The target was a POTRA domain-containing protein from the Bacteroidota/Chlorobiota group.

Target sequence: MKCRISLALFFAFTVAATASVDSCLAVLRPNLTIGEKDLLDVSERWSNMRRIEDAERETFLRNAGYADSTGSIPSKIRVDEIAGCIIGRESDTLEIRLFRVLGIEGTKDENVYVVTTSRQNIIARSLIASLQATCESTFLRACTMEDDGSIRVGQLRHDFDCEKDEFLRTEPLPGLTIRVRDDGSISETVEGE

Starting minibinder sequence: MNETGFTFYELLAMVHMLLSKFESNSDEKFKDNPEKKKESKEKIQELIDNGEYEELYKFLKSV

This is the structural model for those sequences.
């Protein structure tokens, strides 16, 4: 326990102030290349994440569809803020934040979202990275930020023989292009559409 | 290189599949031995923390 709280505070998440969505995304760019290795539970890459708790956690998880069939938010689901930036506008403040979600149904599954907010309200969210595994298949979203500020999402599925514990194949799936607009809305375009 | 015969990405894919299988089966498998369940989860986390994915693969197949 000694000094651990102090070290956590020294490594605490820092939110950058920027003038535009483009500048904000440039600040976030180091966190917008996310591969399969980064989605393992103990990636060194995100050791400085900030835990999101209480009302903010519930608001985000409800918005993102994690309420169960009774309307309850499972207590085991962990939300961490990886990075964020603030965009000052004449009448308000827009935020772009990256959230990591763990503990879905007690699994090692992981989701990473880009989220836009204004005046404490979520404007939009998009799933930019994901690893969700069953014994029959693993679904992966991996992402990178393009020079034009868009987020390119690649998708694939690994297939297994669950009974023999054998790797069968990797099947590519159609990708996505994700854009955060100046008003905080987010577009998702499936490749080939 | 490694003794599994997998490329690195194939190894990671197999590890994720076996972790999913472990989590799906763990309550039934360890219902009479919760201490072993805890020990297994701790070993899994240790191997992840140390980046020992080949050993993690082998451990998960043995469990």
């Amino acid at each position: 326990m000694k000094c651990r709280i102090s070290l956590a505070l020294f490594f605490a998440f820092t939110v950058a102030a920027t003038a535009s969505v483009d500048s904000c995304l440039a600040v976030l760019r180091p966190n917008l290349t996310i591969g399969e290795k980064d989605l393992l539970d103990v990636s060194e890459r995100w050791s400085n994440m900030r835990r999101i708790e209480d009302a903010e956690r519930e608001t985000f998880l409800r918005n993102a569809g994690y309420a169960d069939s009774t309307g309850s938010i499972p207590s085991k689901i962990r939300v961490d803020e990886i990075a964020g930036c603030i965009i000052g506008r004449e009448s308000d403040t827009l935020e772009i934040r990256l959230f990591r979600v763990l503990g879905i149904e007690g699994t090692k599954d992981e989701n990473v979202y880009v989220v836009t907010t204004s005046r404490q309200n979520i404007i939009a969210r998009s799933l930019i990275a994901s690893l969700q595994a069953t014994c029959e298949s693993t679904f992966l979203r991996a992402c990178t930020m393009e020079d034009d500020g868009s987020i390119r999402v690649g998708q694939l599925r690994h297939d297994f023989d669950c009974e023999k514990d054998e790797f069968l194949r990797t099947e590519p799936l159609p990708g996505l292009t994700i854009r955060v607009r100046d008003d905080g809305s987010i577009s998702e375009t499936v490749e080939g559409e | 290189m490694n003794e599994t015969g997998f490329t690195f990405y194939e190894l990671l894919a197999m590890v994720h599949m076996l972790l999913s299988k472990f989590e799906s089966n763990s309550d039934e498998k360890f219902k009479d031995n919760p201490e072993k369940k805890k020990e297994s989860k701790e070993k899994i986390q240790e191997l992840i923390d140390n980046g020992e994915y080949e050993e993690l693969y082998k451990f998960l197949k043995s469990v």

All structures and outcomes described here were predicted by computation, and none was measured in an experiment.

## Mutant 1: H16R

H16, in the binder's first helix, lay against the target's L40 and L131. The H16R mutant's affinity was estimated to be lower than that of the parent sequence, meaning the best design so far, and the change was dropped. No reliable bound structure emerged. A long, charged arginine may have fitted between the leucines less well than a compact ring.

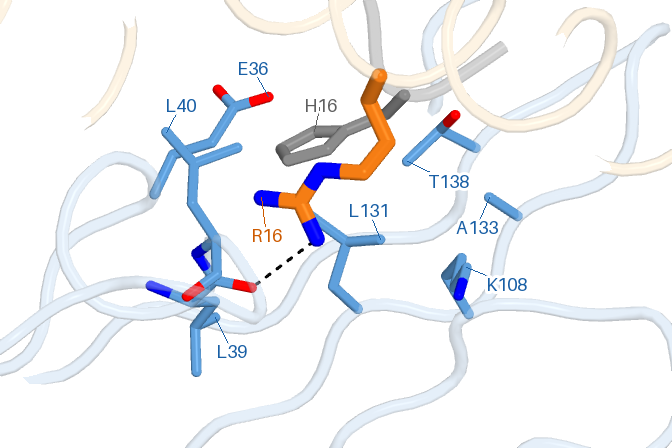
H16R near target L40, L131 and A133, with the old side chain gray, the new one orange and target residues blue. In every panel, a dashed line is a polar contact in that particular model; only those that persist from model to model count as bonds in the text.

## Mutant 2: L12H, K21R and K61E

In the binder's first helix, L12 contacted target K37, while K21 lay against target C135 and C162, hydrogen-bonded to the C162 backbone and formed a salt bridge with D165. Binder K61, in the third helix, grazed D165. Together, the changes produced much weaker predicted binding and were discarded.

The mutant could not be placed with confidence. Arginine might have disturbed the lysine's close fit, and E61 might have repelled D165, but neither effect could be separated from that of L12H.

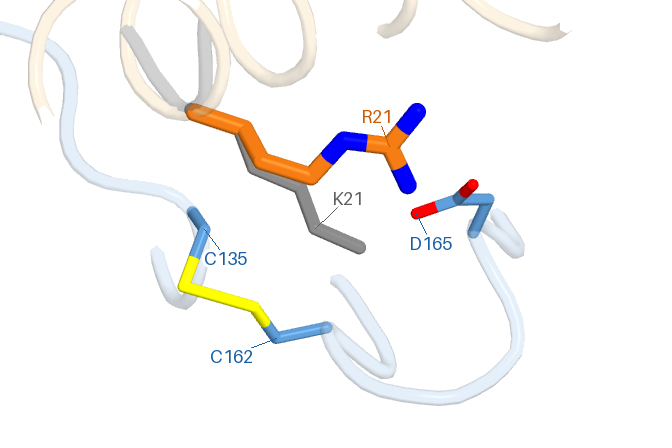
K21R, overlaid on the earlier design's pose, with target C135, C162 and D165.

## Mutant 3: E10V

Binder E10, in the first helix, rested on target F167. On computed evidence, E10V seemed neutral for binding, and the parent sequence stood. Valine also rested on F167, suggesting that this contact needed a hydrocarbon surface more than a charge. Elsewhere, binder V15 and I48 gained contacts with target L40 and D41, respectively, while binder F8 left K37 and binder D49 approached the like-charged D41.

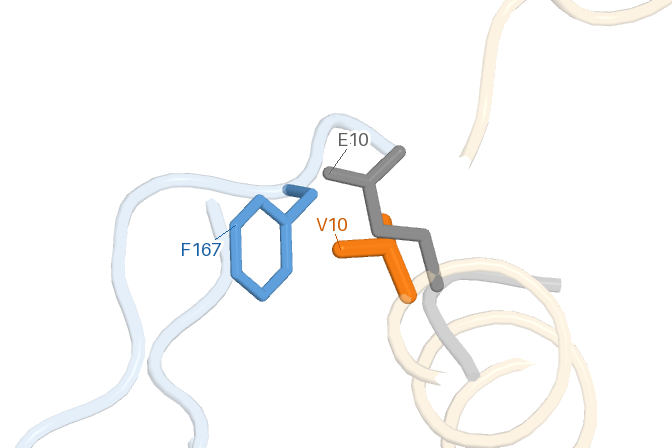
E10V beside target F167.

## Mutant 4: D49T

D49, in the binder's second helix, had no consistent partner on the target. In the predictions, D49T behaved much like the parent sequence, and it was not retained. Threonine only brushed target E44, so the position was probably too peripheral to matter much.

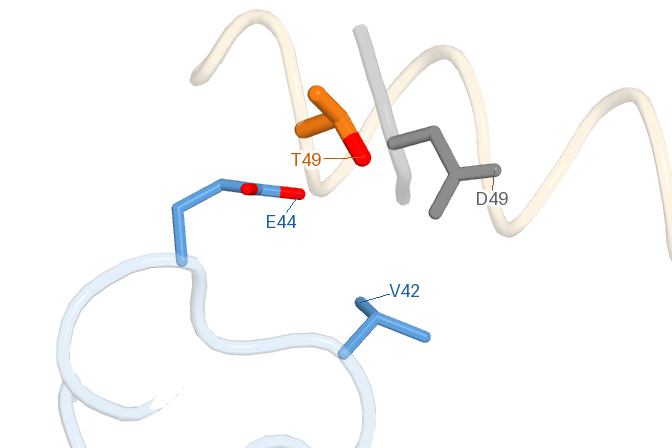
D49T with target V42 and E44.

## Mutant 5: M17R, E23I and K61R

Binder M17, in the first helix, packed against target C135, F160 and D165. Binder E23, further along, skimmed target G106 and K108, and binder K61 skimmed D165. The combination appeared detrimental to predicted binding and was set aside.

Its bound position was uncertain. Introducing charge beside C135 and F160 was a plausible cause, although the other changes could have contributed.

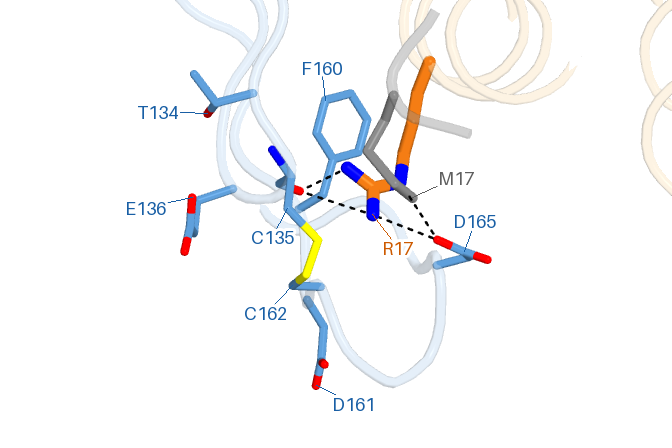
M17R among target residues including C135, F160 and D165.

## Mutant 6: M17K, Y53F and K61Y

This mutant again replaced binder M17, the partner of target C135, F160 and D165. In the third helix it also changed Y53, which touched target L40, and the marginal K61. As a binder, it was predicted to rank far below the parent sequence, which was kept.

No dependable complex was obtained. Lysine, like arginine, brought charge to a largely nonpolar site, but the loss could not be assigned to that change alone.

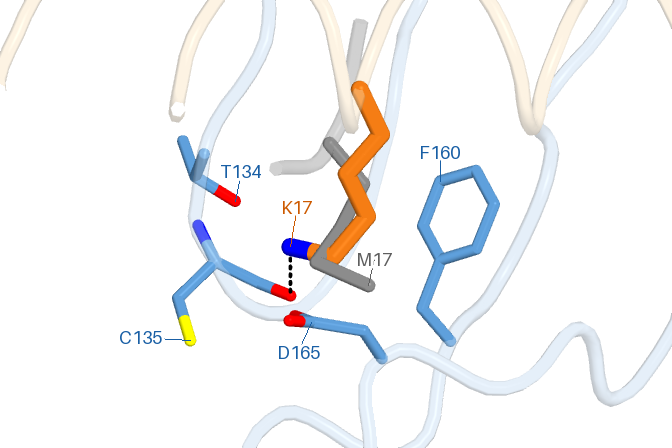
M17K with target T134, C135, F160 and D165.

## Mutant 7: S20V

Binder S20, in the first helix, sat against target A133 and T134 and hydrogen-bonded to the A133 backbone. The affinity of S20V was estimated to be close to that of the parent sequence, and serine stayed.

Valine kept the packing without the hydrogen bond, while binder K21 lost contact with target C135. The hydroxyl thus seemed dispensable, perhaps because nonpolar contact compensated for it.

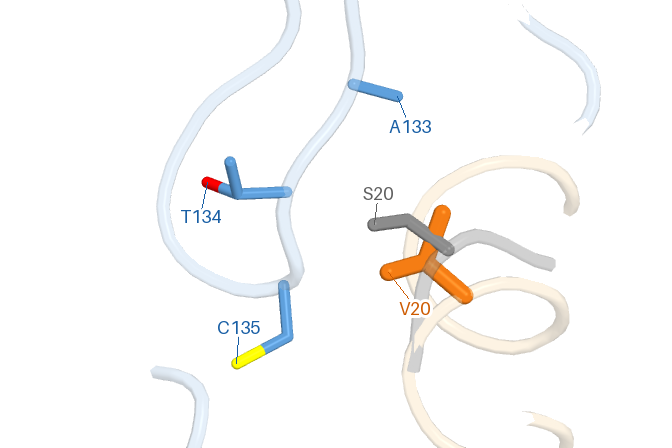
S20V beside target A133, T134 and C135.

## Mutant 8: M14D

M14, in the binder's first helix, stretched across target F160, D165, E166 and F167. M14D produced far weaker binding in the model and was rejected.

The prediction gave no trustworthy arrangement of the chains. Aspartate probably failed to cover the phenylalanines while bringing negative charge near the target's acidic side chains.

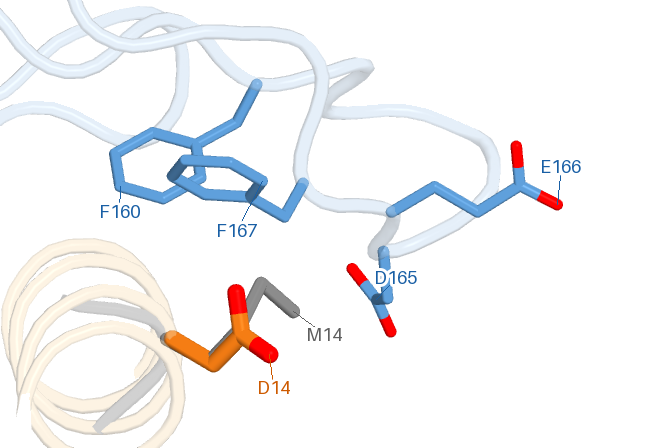
M14D, superimposed on the earlier design's pose, with target F160, D165, E166 and F167.

## Mutant 9: H16Q, Q45E and Y53F

Binder H16 touched target L40 and L131, binder Y53 also touched L40, and Q45, in the binder's second helix, just reached target K108. Changing them together seemed to hurt predicted binding, and none of the changes was kept.

The binding mode was unresolved. The result agreed with H16R in hinting that the histidine ring suited the leucines, though it did not isolate that position.

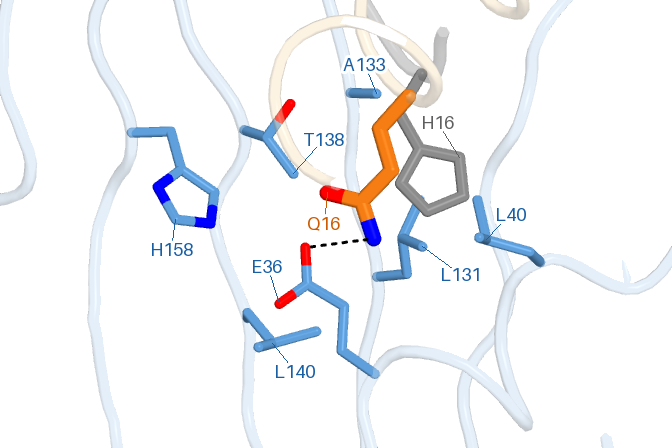
H16Q with target residues including L40, L131, T138 and H158.

## Mutant 10: E10D, Q45I and D49K

Binder E10 leaned on target F167, whereas binder Q45 scarcely met target K108 and binder D49 had no steady partner. This mutant behaved as a poorer binder in the calculations and went no further.

No convincing complex formed in the model. Aspartate may have offered F167 less hydrocarbon than either glutamate or valine, but the changes in the second helix were also possible causes.

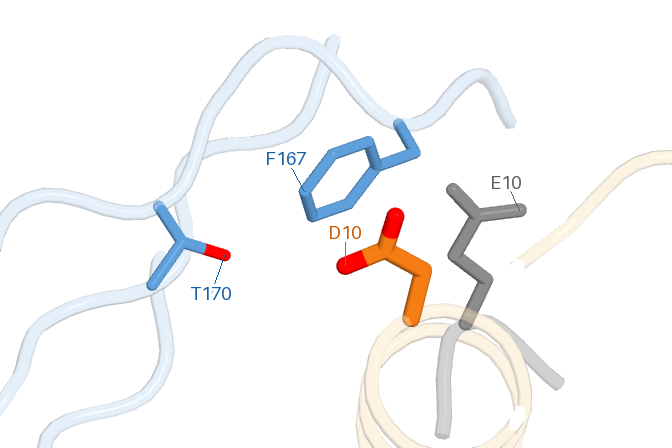
E10D with target F167 and T170.

## Mutant 11: M17R

Here binder M17, which lay against target C135, F160 and D165, was changed alone. M17R appeared harmful to computed binding, so methionine remained.

Although the bound structure was again uncertain, this showed that arginine alone sufficed to lower the prediction. Any attraction to D165 apparently could not repay the loss of methionine's nonpolar packing, an interpretation that also fitted the lysine mutant.

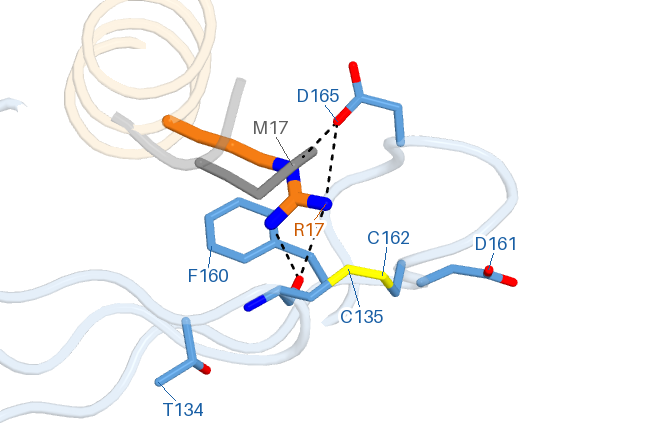
M17R alone, with target residues including C135, F160, C162 and D165.

## Mutant 12: L18S

L18, in the binder's first helix, contacted target D165. With L18S, the binder was expected to rank below the parent sequence, and the change was abandoned.

There was no reliable structure to inspect. Serine may have been too small to reach D165, or may have supported the binder's helix less well than leucine.

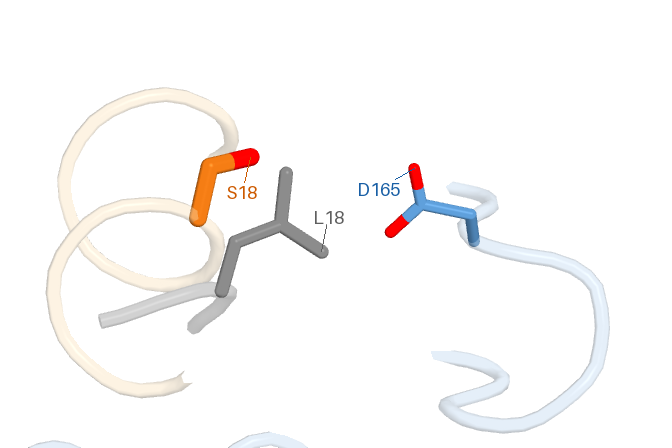
L18S beside target D165.

## Mutant 13: Y9E

Y9, early in the binder's first helix, made only glancing contact with target E36. The affinity of Y9E was estimated to be higher than that of the parent sequence, and it became the new parent.

Glutamate had no steady partner, so its own contacts did not explain the gain. Elsewhere, binder V15 met target L40, binder E23 settled against target T107 and K108, and binder F8 loosened from K37. The helix may have seated itself a little differently.

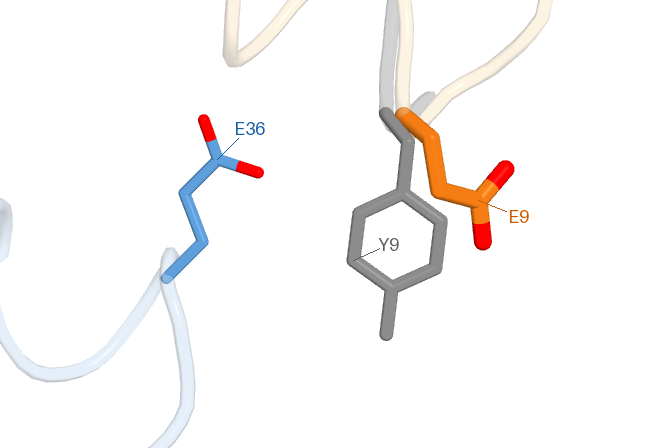
Y9E near target E36.

## Mutant 14: L12H

In the parent sequence, now carrying E9, binder L12 packed against target K37. L12H produced weaker predicted binding and was not adopted.

Histidine touched both K37 and L40, and binder K61 reached target D165. However, binder V15 and I48 lost L40, and binder E23 lost T107. The more polar, rigid ring may have unsettled the surrounding packing, and may also have contributed to the result for mutant 2.

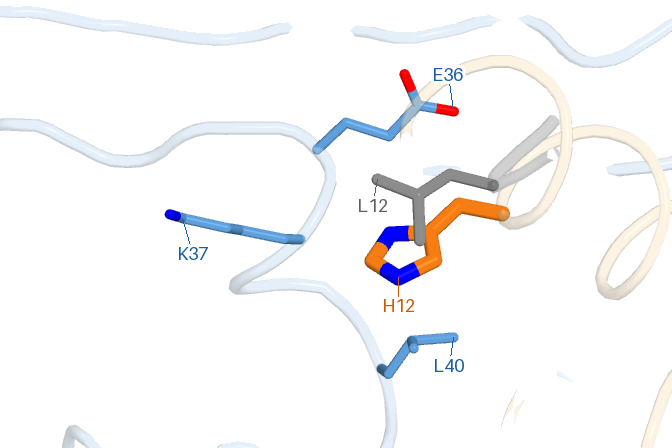
L12H with target E36, K37 and L40.

## Mutant 15: F8W

F8, in the binder's first helix, now only grazed target K37. F8W seemed to help binding in the predictions and joined Y9E in the parent sequence.

Tryptophan made no persistent target contact, so its benefit was probably indirect. Binder E9 now packed against K37 and formed a salt bridge with it, and binder F6 reached target F167. Meanwhile, binder L12, A13 and V15 lost their respective contacts with K37, F167 and L40.

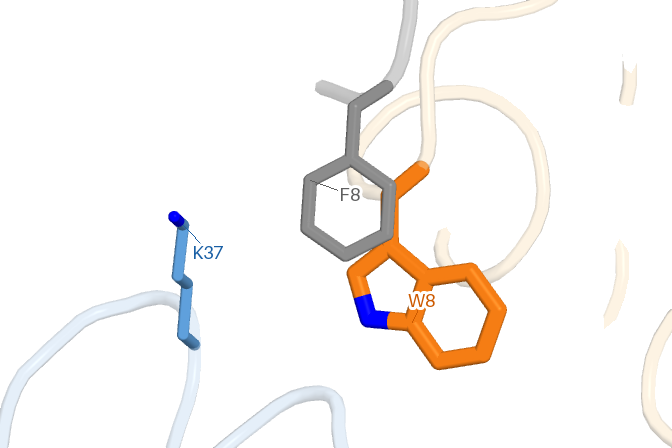
F8W near target K37.

## Mutant 16: E10I, L12M and S20A

Along the binder's first helix, E10 touched target F167, L12 now touched target L40, and S20 lay against target A133 and T134, hydrogen-bonding to the A133 backbone. The mutant behaved as an improved binder in the model, and all three changes were carried forward.

I10 contacted H158 as well as F167, M12 spanned L40 and V42, and A20 preserved the packing without the hydrogen bond. Binder W8 also settled onto target K37, L40 and D41. Broader nonpolar contact was a likely explanation, but no single change could be credited.

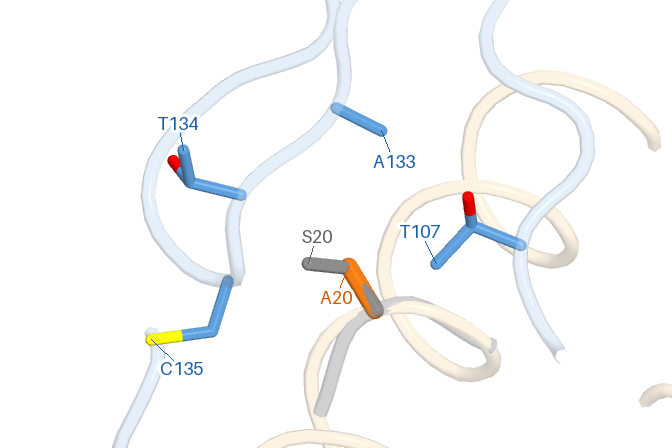
S20A with target T107, A133, T134 and C135.

## Mutant 17: M14F, L18A and E23D

In the parent sequence, binder M14 covered target F160, E166 and F167, binder L18 touched target D165, and binder E23 lay against target G106 and T107. The changes appeared highly detrimental to predicted binding and were discarded.

The complex could not be modelled confidently. Phenylalanine may have been too rigid for the space methionine filled, and alanine shortened position 18 much as serine had. Their effects could not be disentangled from each other or from E23D.

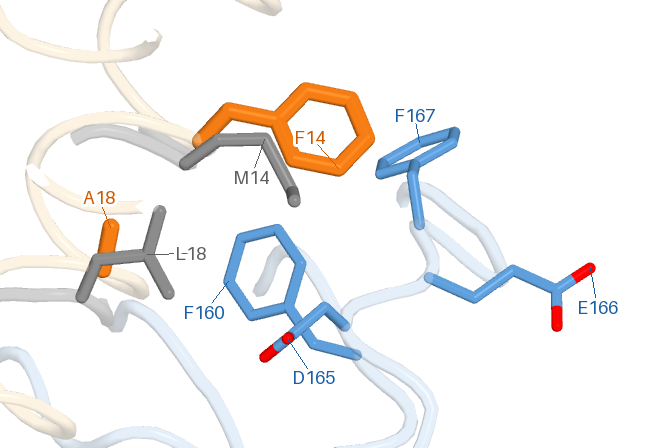
M14F and L18A with target F160, D165, E166 and F167.

## What the target favored

The best design was mutant 16, carrying F8W, Y9E, E10I, L12M and S20A. It was predicted to bind far better than the starting design, with a confidently modelled interface.

Final sequence: MNETGFTWEILMAMVHMLLAKFESNSDEKFKDNPEKKKESKEKIQELIDNGEYEELYKFLKSV

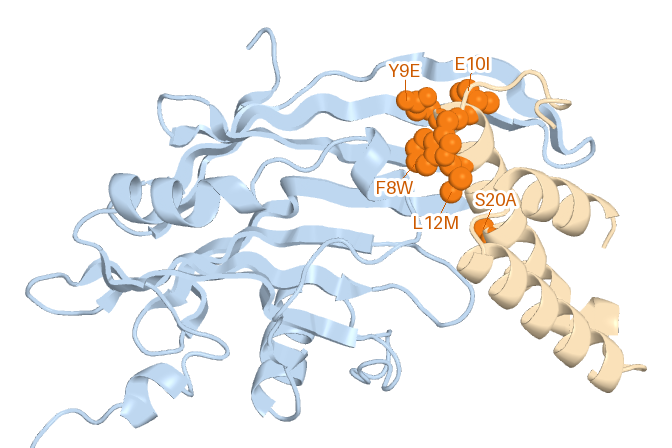
The whole final complex, with the target pale blue, the binder pale orange and the side chains that differ from the start as orange spheres.

The predictions favored an interface carried by the binder's first helix. At its core, flexible, nonpolar M14 and M17 covered target F160 and its neighbors, with L18 against target D165. Binder H16 packed against target L40, K108 and L131 and hydrogen-bonded to the L40 backbone. Binder K21 paired with D165 and the C162 backbone, although it was never changed alone.

Around this core, the predictions favored tryptophan at binder position 8, glutamate at 9 facing target K37, and, as a group, isoleucine at 10 against H158 and F167, methionine at 12 against L40 and V42, and a small residue at 20 against A133 and T134. Binder I48 and Y53 added nonpolar contact with V42.

The predictions argued against aspartate at 14, arginine at 16 or 17, serine at 18 and histidine at 12. Lysine at 17, glutamine at 16, phenylalanine at 14 and alanine at 18 were also suspect, but were seen only in combinations. Overall, the modelled target favored close nonpolar packing at the core, with charged side chains placed where they could pair without displacing it.